How can a small protein grip a surface where oily patches lie among charges and exposed backbone? This site on dihydroneopterin aldolase from Lautropia poses that problem: leucine, isoleucine and proline invite nonpolar packing, while nearby polar groups need partners if they are to give up their water.

The target sequence is: MHVHRAGGVIISSMPETSPHIFLQGLLVESLIGVYPQERHAPQPLSIDVAVGLPSTAAFLSDNFQDTVDYAAVADLIRQEAAAQRFQLLERMAHHLCQAIVTRFQAPWVRISIVKPGIVPGAQAVGVSYLFRAPAG

The starting design, a 73-residue minibinder, is: MPELSPEQRAFLRQLAQRYRQAKRELAEARREGNAFQERLSQLMIRYVRRQYAGYLGFSEEEVEAFLAALDAQ

Co-folded model of the target and the binder:
């Protein structure tokens, strides 16, 4: 995939070919929604997340210290989802990615957040987001 | 005597739709042995129950009666 630069902003890269760990179908309850009444009780969300690793060290060393603990990632996601009240899935996605990058020193995070049953005729709706650690 | 706002009525219709969908998905998940969908559907049903109890102030008995009526449709 070719990266296309527009106006001095890096638009895209190819994290899917980079080493990462992932969680699929993490069930999380969150006080989220545009309407205040939606936020009177936590609603279930399904989260897929991929967390970039800074190198292939863990694949070679077999040391836990060289990877990202996926159980700790799950715990962080649940903690942040419970602590925050977002209106938009987009804002939640950005917040979770930023928290993961900061806690685990990850070069990037890709997240998908799915909200089941909200649109008649659709099984689910959701957001997908790729966050890269700030350059530096 | 307070009346439900248009927004409140829309939310209650949304809850009923989400409940019916979750009930259908739960039954299908159990037939197929789909543990992920079973758990997700159970959580959705719990969310709907909590909204009726908390938002509408229904007693436990009232919530069960209302949901039983939705199941009969």
């Amino acid at each position: 995939m070719h990266v296309h630069r527009a106006g001095g902003v890096i638009i895209s890269s190819m994290p899917e070919t980079s080493p990462h760990i992932f969680l699929q179908g993490l069930l999380v309850e969150s006080l989220i929604g545009v309407y205040p009444q939606e936020r009177h009780a936590p609603q279930p969300l399904s989260i897929d997340v991929a967390v970039g690793l800074p190198s292939t060290a863990a694949f070679l060393s077999d040391n836990f210290q060289d990877t990202v603990d996926y159980a700790a990632v799950a715990d962080l996601i649940r903690q942040e989802a419970a602590a925050q009240r977002f209106q938009l899935l987009e804002r939640m996605a950005h917040h979770l990615c930023q928290a993961i990058v900061t806690r685990f020193q990850a070069p990037w995070v890709r997240i998908s957040i799915v909200k089941p049953g909200i649109v008649p005729g659709a099984q689910a709706v959701g957001v997908s987001y790729l966050f890269r650690a700030p350059a530096g | 005597m307070p009346e439900l706002s248009p927004e409140q009525r829309a939310f209650l219709r949304q809850l009923a739709q989400r409940y019916r969908q979750a009930k259908r998905e739960l039954a299908e998940a159990r037939r197929e042995g789909n543990a992920f969908q079973e758990r997700l559907s159970q959580l959705m049903i719990r969310y709907v129950r909590r909204q009726y109890a908390g938002y509408l102030g229904f007693s436990e008995e009232e919530v069960e009666a209302f949901l039983a009526a939705l199941d009969a449709q």

The binder's first helix meets target Q37, E38 and the loop around P116. Its second runs across target L27, E29 and P44 toward H40. All structures and outcomes described here come from computer models, and none has been checked by experiment.

## Candidate 1: R39K and Y47F

What do two conservative changes in the second helix, R39K and Y47F, achieve? The prediction is about level, so the starting design remains the current lead. Lysine lies against target L27 as arginine does. Phenylalanine keeps the ring's contacts with target A41 through P44 but lacks the hydroxyl that bonds to the E38 backbone, which suggests that this hydrogen bond is dispensable.

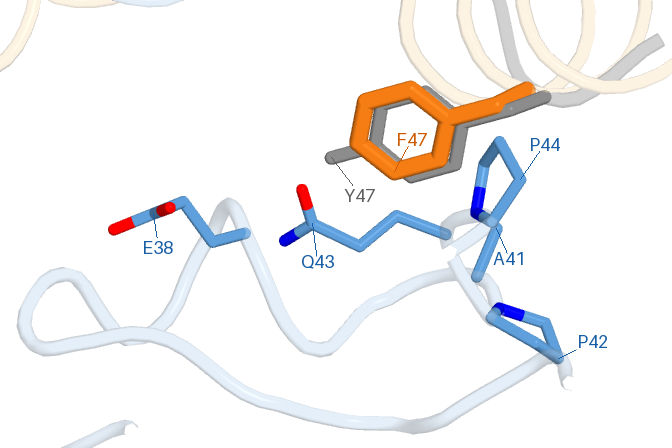
Y47F beside target E38 and A41 through P44, with the old side chain gray, the new one orange and target residues blue. The close-ups each come from a single predicted structure, whose polar contacts are dashed; a bond that most other predictions lack is treated as absent in the text.

## Candidate 2: Q51Y and Y55T

Does it help to shift a tyrosine one helical turn, with Q51Y and Y55T? This candidate is a poorer predicted binder. Y51 keeps glutamine's hydrogen bond to the target Q37 backbone but loses the one to E38, and T55 only grazes target H40. Binder R18 and Y47 also lose bonds to the target backbone. This pair alone cannot tell us which change is responsible.

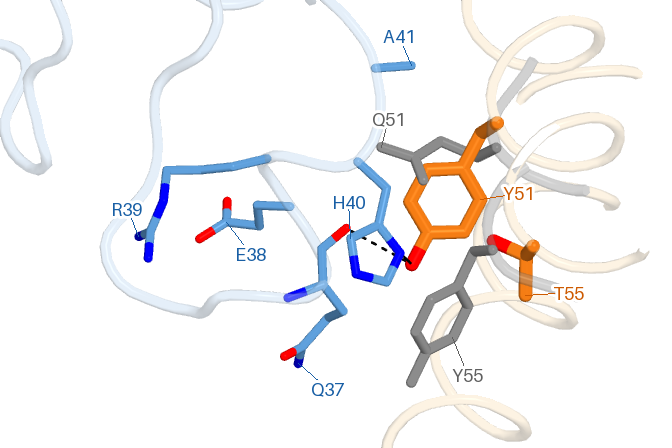
Q51Y and Y55T beside target Q37 through A41.

## Candidate 3: Y55T

What about Y55T alone? The modelled interface is about as good as before, although threonine scarcely reaches target Q37 and H40, where tyrosine rests. The ring seems unnecessary, which points to Q51Y as the likely problem in the previous pair. The current lead stays.

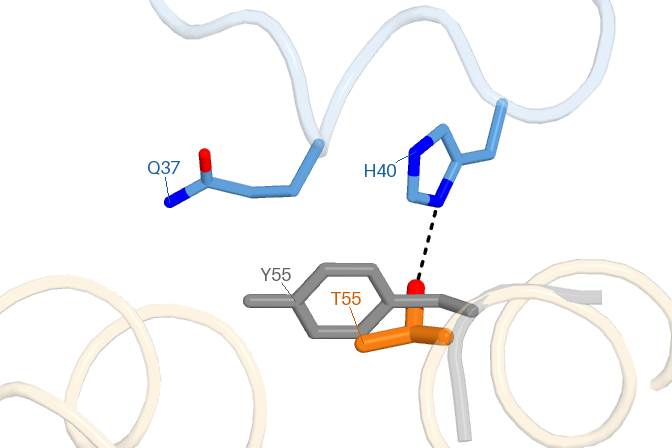
Y55T near target Q37 and H40.

## Candidate 4: F36L and Y55F

How does the binder respond to F36L and Y55F? It comes out ahead in the prediction, and both changes enter the current lead. Leucine covers target G25 and L27 as phenylalanine does, while F55 keeps target Q37 and lets go of H40. These contacts do not explain the gain, and neither change can take sole credit.

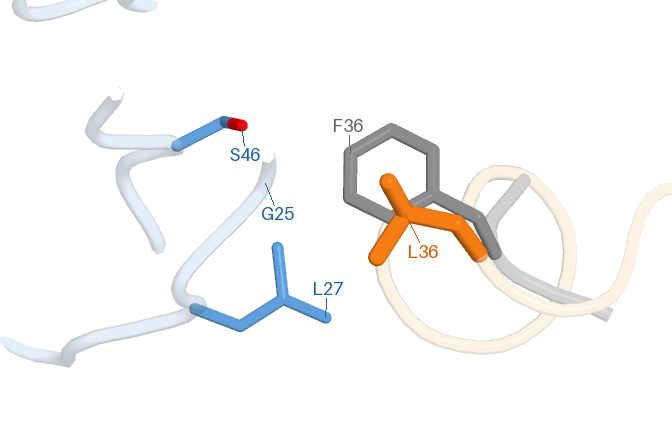
F36L beside target G25, L27 and S46.

## Candidate 5: Q14R

Does the first helix benefit from the positive charge of Q14R? The change is computed to be unfavorable. Glutamine's faint contact with target I118 gives way to a faint one with Y35, and arginine finds no salt bridge. Elsewhere, binder Q21 loses its hydrogen bond to the target Q123 backbone, and binder L40 parts from target P44.

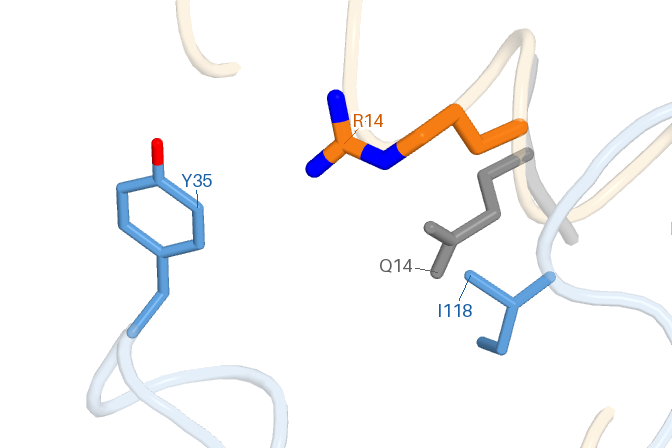
Q14R with target Y35 and I118.

## Candidate 6: Q8Y

What happens when Q8Y puts a ring at the edge of the interface? The candidate is expected to be a much weaker binder. Glutamine merely brushes target Q37, yet with tyrosine the binder cannot be placed reliably on the target. That leaves no trustworthy new contacts from which to read a cause.

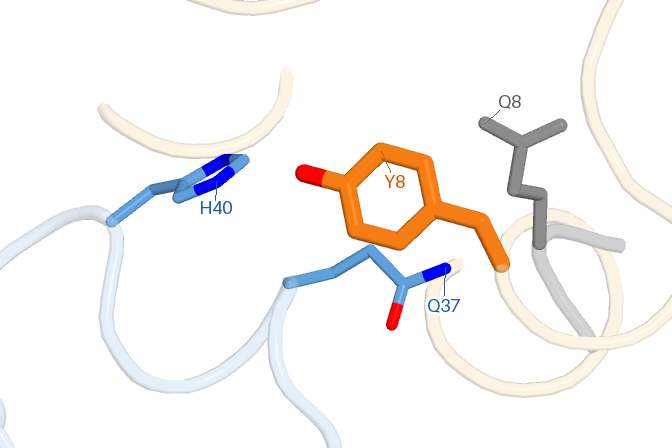
Q8Y laid onto the earlier design's pose, near target Q37 and H40.

## Candidate 7: R18I and R39M

Can nonpolar side chains replace two arginines, through R18I and R39M? The modelled interface deteriorates. Binder R18 hydrogen-bonds to target Q43 and the P116 backbone while lying along G117 and I118; isoleucine retains only the I118 contact. Methionine still meets target L27, so position 18 is the likelier cause, though the pair does not isolate it.

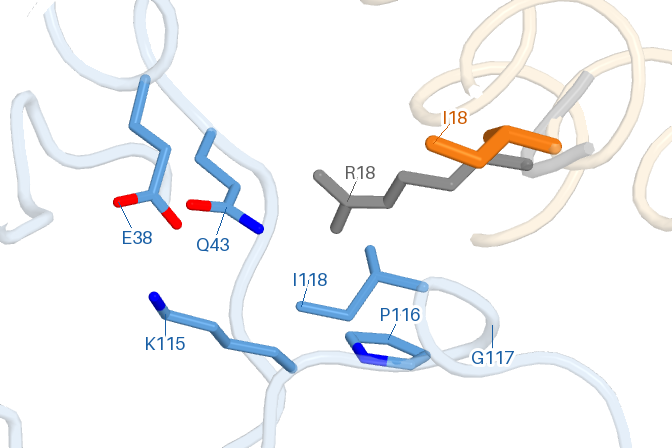
R18I with target Q43 and K115 through I118.

## Candidate 8: Q51S

What follows from shortening a polar side chain with Q51S? The result is a better predicted binder and becomes the current lead. Serine gives up glutamine's hydrogen bonds to the target Q37 and E38 backbone and hardly reaches A41. However, binder R50 now meets target A41, and binder F55 meets target H40. A smaller residue may let its neighbors settle closer, outweighing bonds that must compete with water.

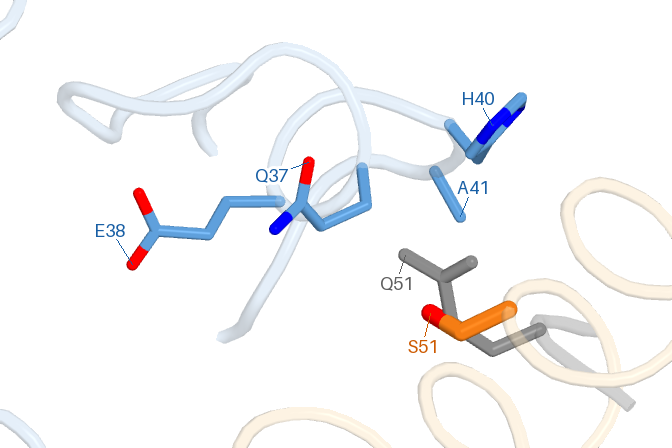
Q51S beside target Q37, E38, H40 and A41.

## Candidate 9: F55S

Does removing the nearby ring with F55S matter? The prediction hardly moves, and the current lead keeps F55. Serine still contacts target Q37 and H40, and binder Y47 regains its bond to the target E38 backbone. As with threonine, a small side chain appears sufficient here.

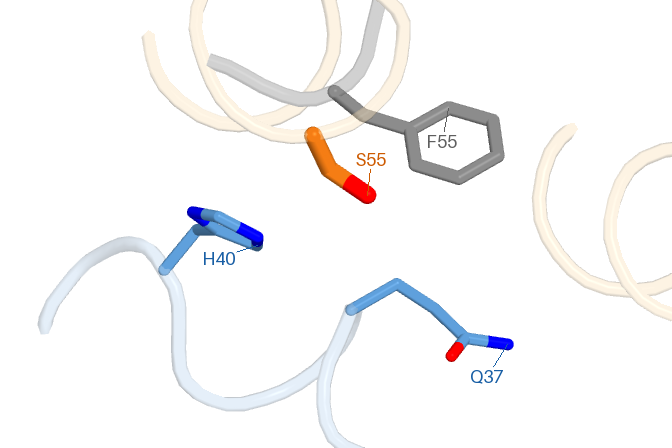
F55S next to target Q37 and H40.

## Candidate 10: E7W

How does E7W, which trades a charge for a broad ring, fare? It comes out far behind in the prediction. Glutamate rests against target Y35, and although tryptophan could in principle stack there, the model finds no dependable arrangement for the complex. The structural cause remains unknown.

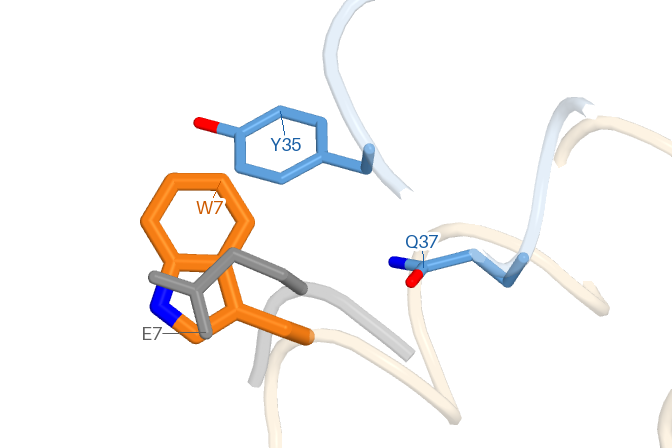
E7W laid onto the earlier design's pose, near target Y35 and Q37.

## Candidate 11: F55N

Is an amide preferable to a ring, as in F55N? The change is computed to be roughly neutral and is not kept. Asparagine preserves the contacts with target Q37 and H40 and adds a hydrogen bond to the Q37 backbone. Losses in the first helix may offset this: binder E7 leaves target Y35, and binder Q17 and Q21 lose bonds to the target backbone.

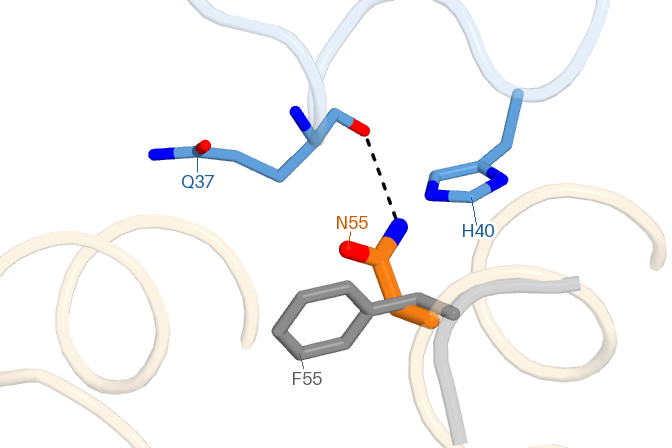
F55N next to target Q37 and H40.

## Candidate 12: F11Y

What does the extra hydroxyl of F11Y bring? This candidate is expected to be a weaker binder. The ring stays against target Q37 and E38 and gains a hydrogen bond to the Q37 backbone, while binder E7 loses touch with target Y35. Perhaps the new bond fails to repay the cost of taking the hydroxyl out of water.

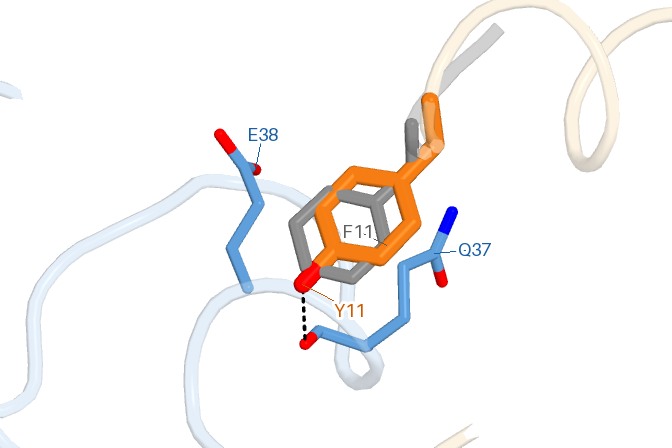
F11Y beside target Q37 and E38.

## Candidate 13: L43Y

Does the middle of the second helix suit a larger residue, as in L43Y? The change is computed to be unfavorable. Tyrosine keeps leucine's contacts with target L27 and P44 and also reaches E29. Yet binder L36 comes off target L27, and binder E7 and Q17 lose contacts too, suggesting that the added bulk disturbs the wider fit.

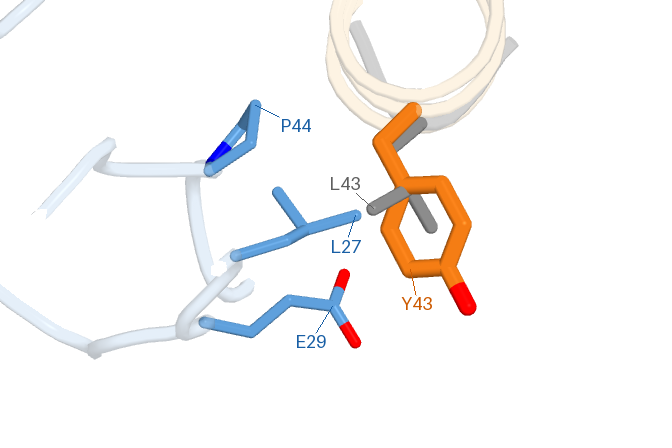
L43Y with target L27, E29 and P44.

## Candidate 14: R18H

Can another hydrogen-bonding residue stand in for arginine, through R18H? The candidate falls behind in the prediction. Histidine touches target P116 and bonds to the G117 backbone, but arginine's bonds to Q43 and P116 disappear, and neighboring contacts rearrange. Together with the isoleucine result, this suggests that the position needs both reach and hydrogen-bond donors.

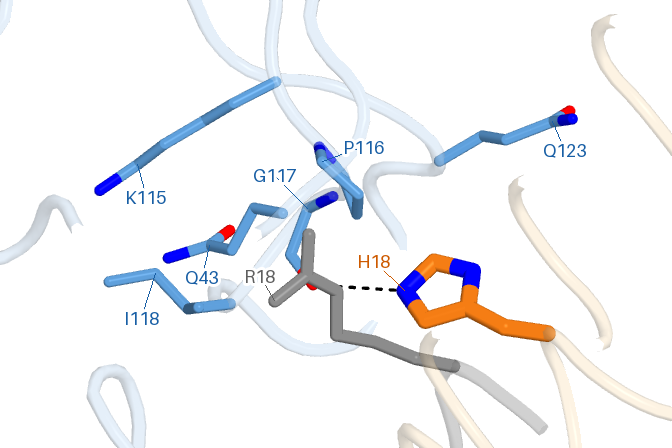
R18H with target Q43, K115 through I118, and Q123.

## Candidate 15: M44Y

What happens when M44Y replaces a flexible chain with a rigid ring? The modelled interface deteriorates sharply. Like methionine, tyrosine contacts target P44 and P116, and it adds packing and a backbone hydrogen bond at G117. Meanwhile binder Q17 loses target G117 and P120, and binder E7 loses target Y35. The ring may be displacing the first helix, though the contacts alone do not explain so large a drop.

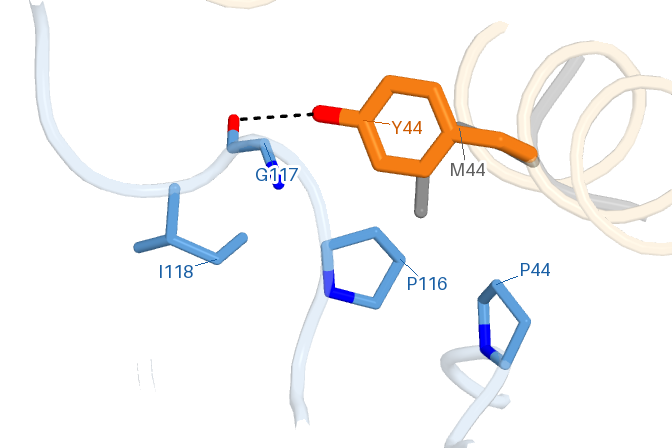
M44Y beside target P44 and P116 through I118.

## Candidate 16: Y47L

Can leucine do an aromatic residue's work in Y47L? It gives a poorer predicted binder. Tyrosine spans target A41 through P44, whereas leucine meets E29, Q43 and P44, with the binder sitting differently on the target. Since phenylalanine preserves the packing in candidate 1, a flat ring probably helps set the binder's position.

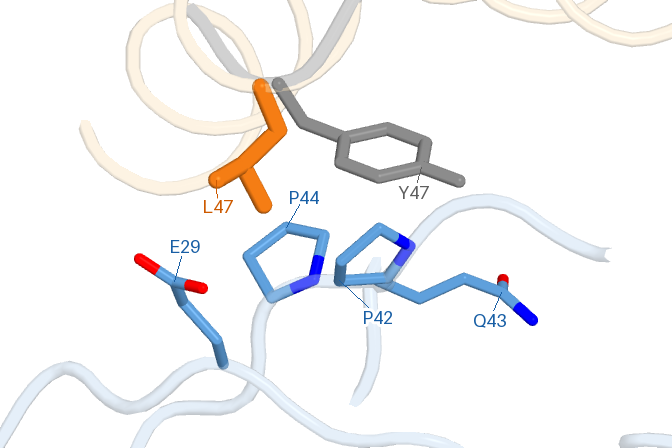
Y47L with the old binder laid onto the new pose, near target E29 and P42 through P44.

## Candidate 17: L36Y

What comes of returning a ring to position 36 with L36Y? The change is computed to be favorable and joins the current lead. Tyrosine retains leucine's contacts with target G25 and L27 and adds hydrogen bonds to the G25 backbone and to S46. Having partners for its hydroxyl plausibly explains the gain, despite the loss of contacts made by binder Q21 and R50.

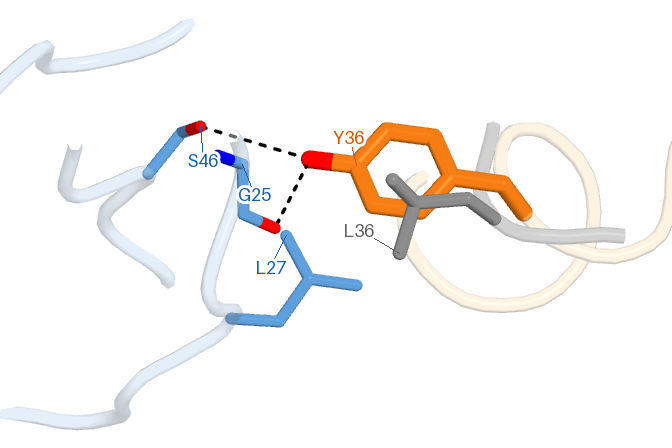
L36Y beside target G25, L27 and S46.

## Candidate 18: M44V and S51N

How do M44V and S51N work together? The candidate is expected to be a far weaker binder. Valine keeps target P116 but loses P44, as binder L40 also loses it. Asparagine, in place of the nearly detached serine, bonds to the target backbone at Q37, H40 and A41. Thinner packing at 44 or renewed bulk at 51 could be responsible; the pair cannot separate them.

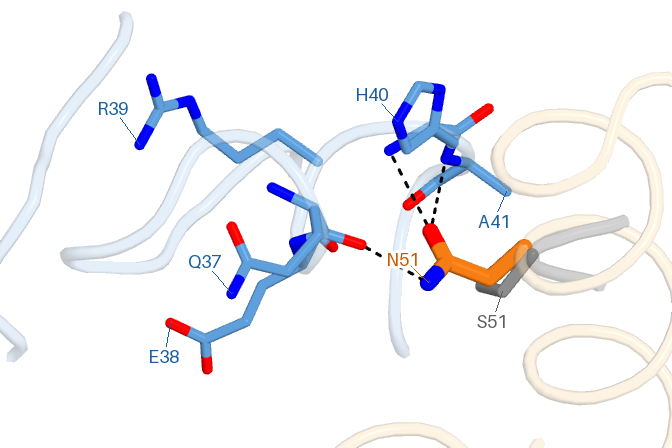
S51N beside target Q37 through A41.

## Candidate 19: Q14R

Does Q14R behave differently now that the binder carries Y36 and S51? Again it comes out behind in the prediction. Both glutamine and arginine lie against target I118, so the contacts offer no clear reason. An added charge without a partner is one possibility that fits both attempts.

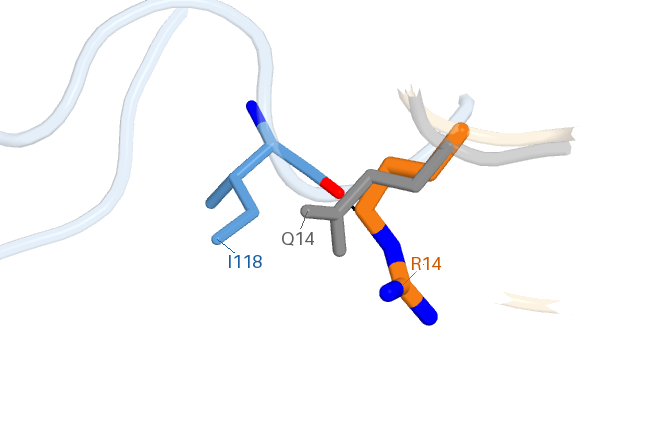
Q14R next to target I118.

## What the predictions favor

The best design overall is candidate 17, a far better predicted binder than the start, with a confidently modelled interface. It carries F36Y, reached by way of leucine, along with Q51S and Y55F.

Its sequence is: MPELSPEQRAFLRQLAQRYRQAKRELAEARREGNAYQERLSQLMIRYVRRSYAGFLGFSEEEVEAFLAALDAQ

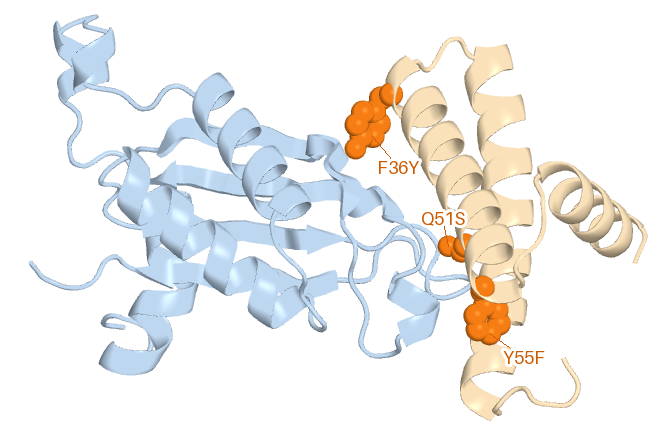
The final complex, with the target pale blue, the binder pale orange and side chains that differ from the start as orange spheres.

The predictions favor a nonpolar center in which binder L40, L43 and M44 cover target L27, P44 and P116, with an aromatic ring at binder position 47 along target A41 through P44. Around that center, they favor polar groups that reach specific partners: tyrosine at 36 for target G25 and S46, and arginine at 18 for target Q43 and the P116 backbone. Binder R46 forms a salt bridge with target E29, although neither it nor L40 is varied here.

Elsewhere on the binder, the models prefer small serine at 51, phenylalanine over tyrosine at 11, and glutamine over arginine at 14, while position 55 accepts rings and small polar residues alike. They disfavor tyrosine at 43 and especially 44, as well as tryptophan at 7 and tyrosine at 8. They also caution against valuing a hydrogen bond in isolation, since several candidates gain one, lose contacts elsewhere and come out behind.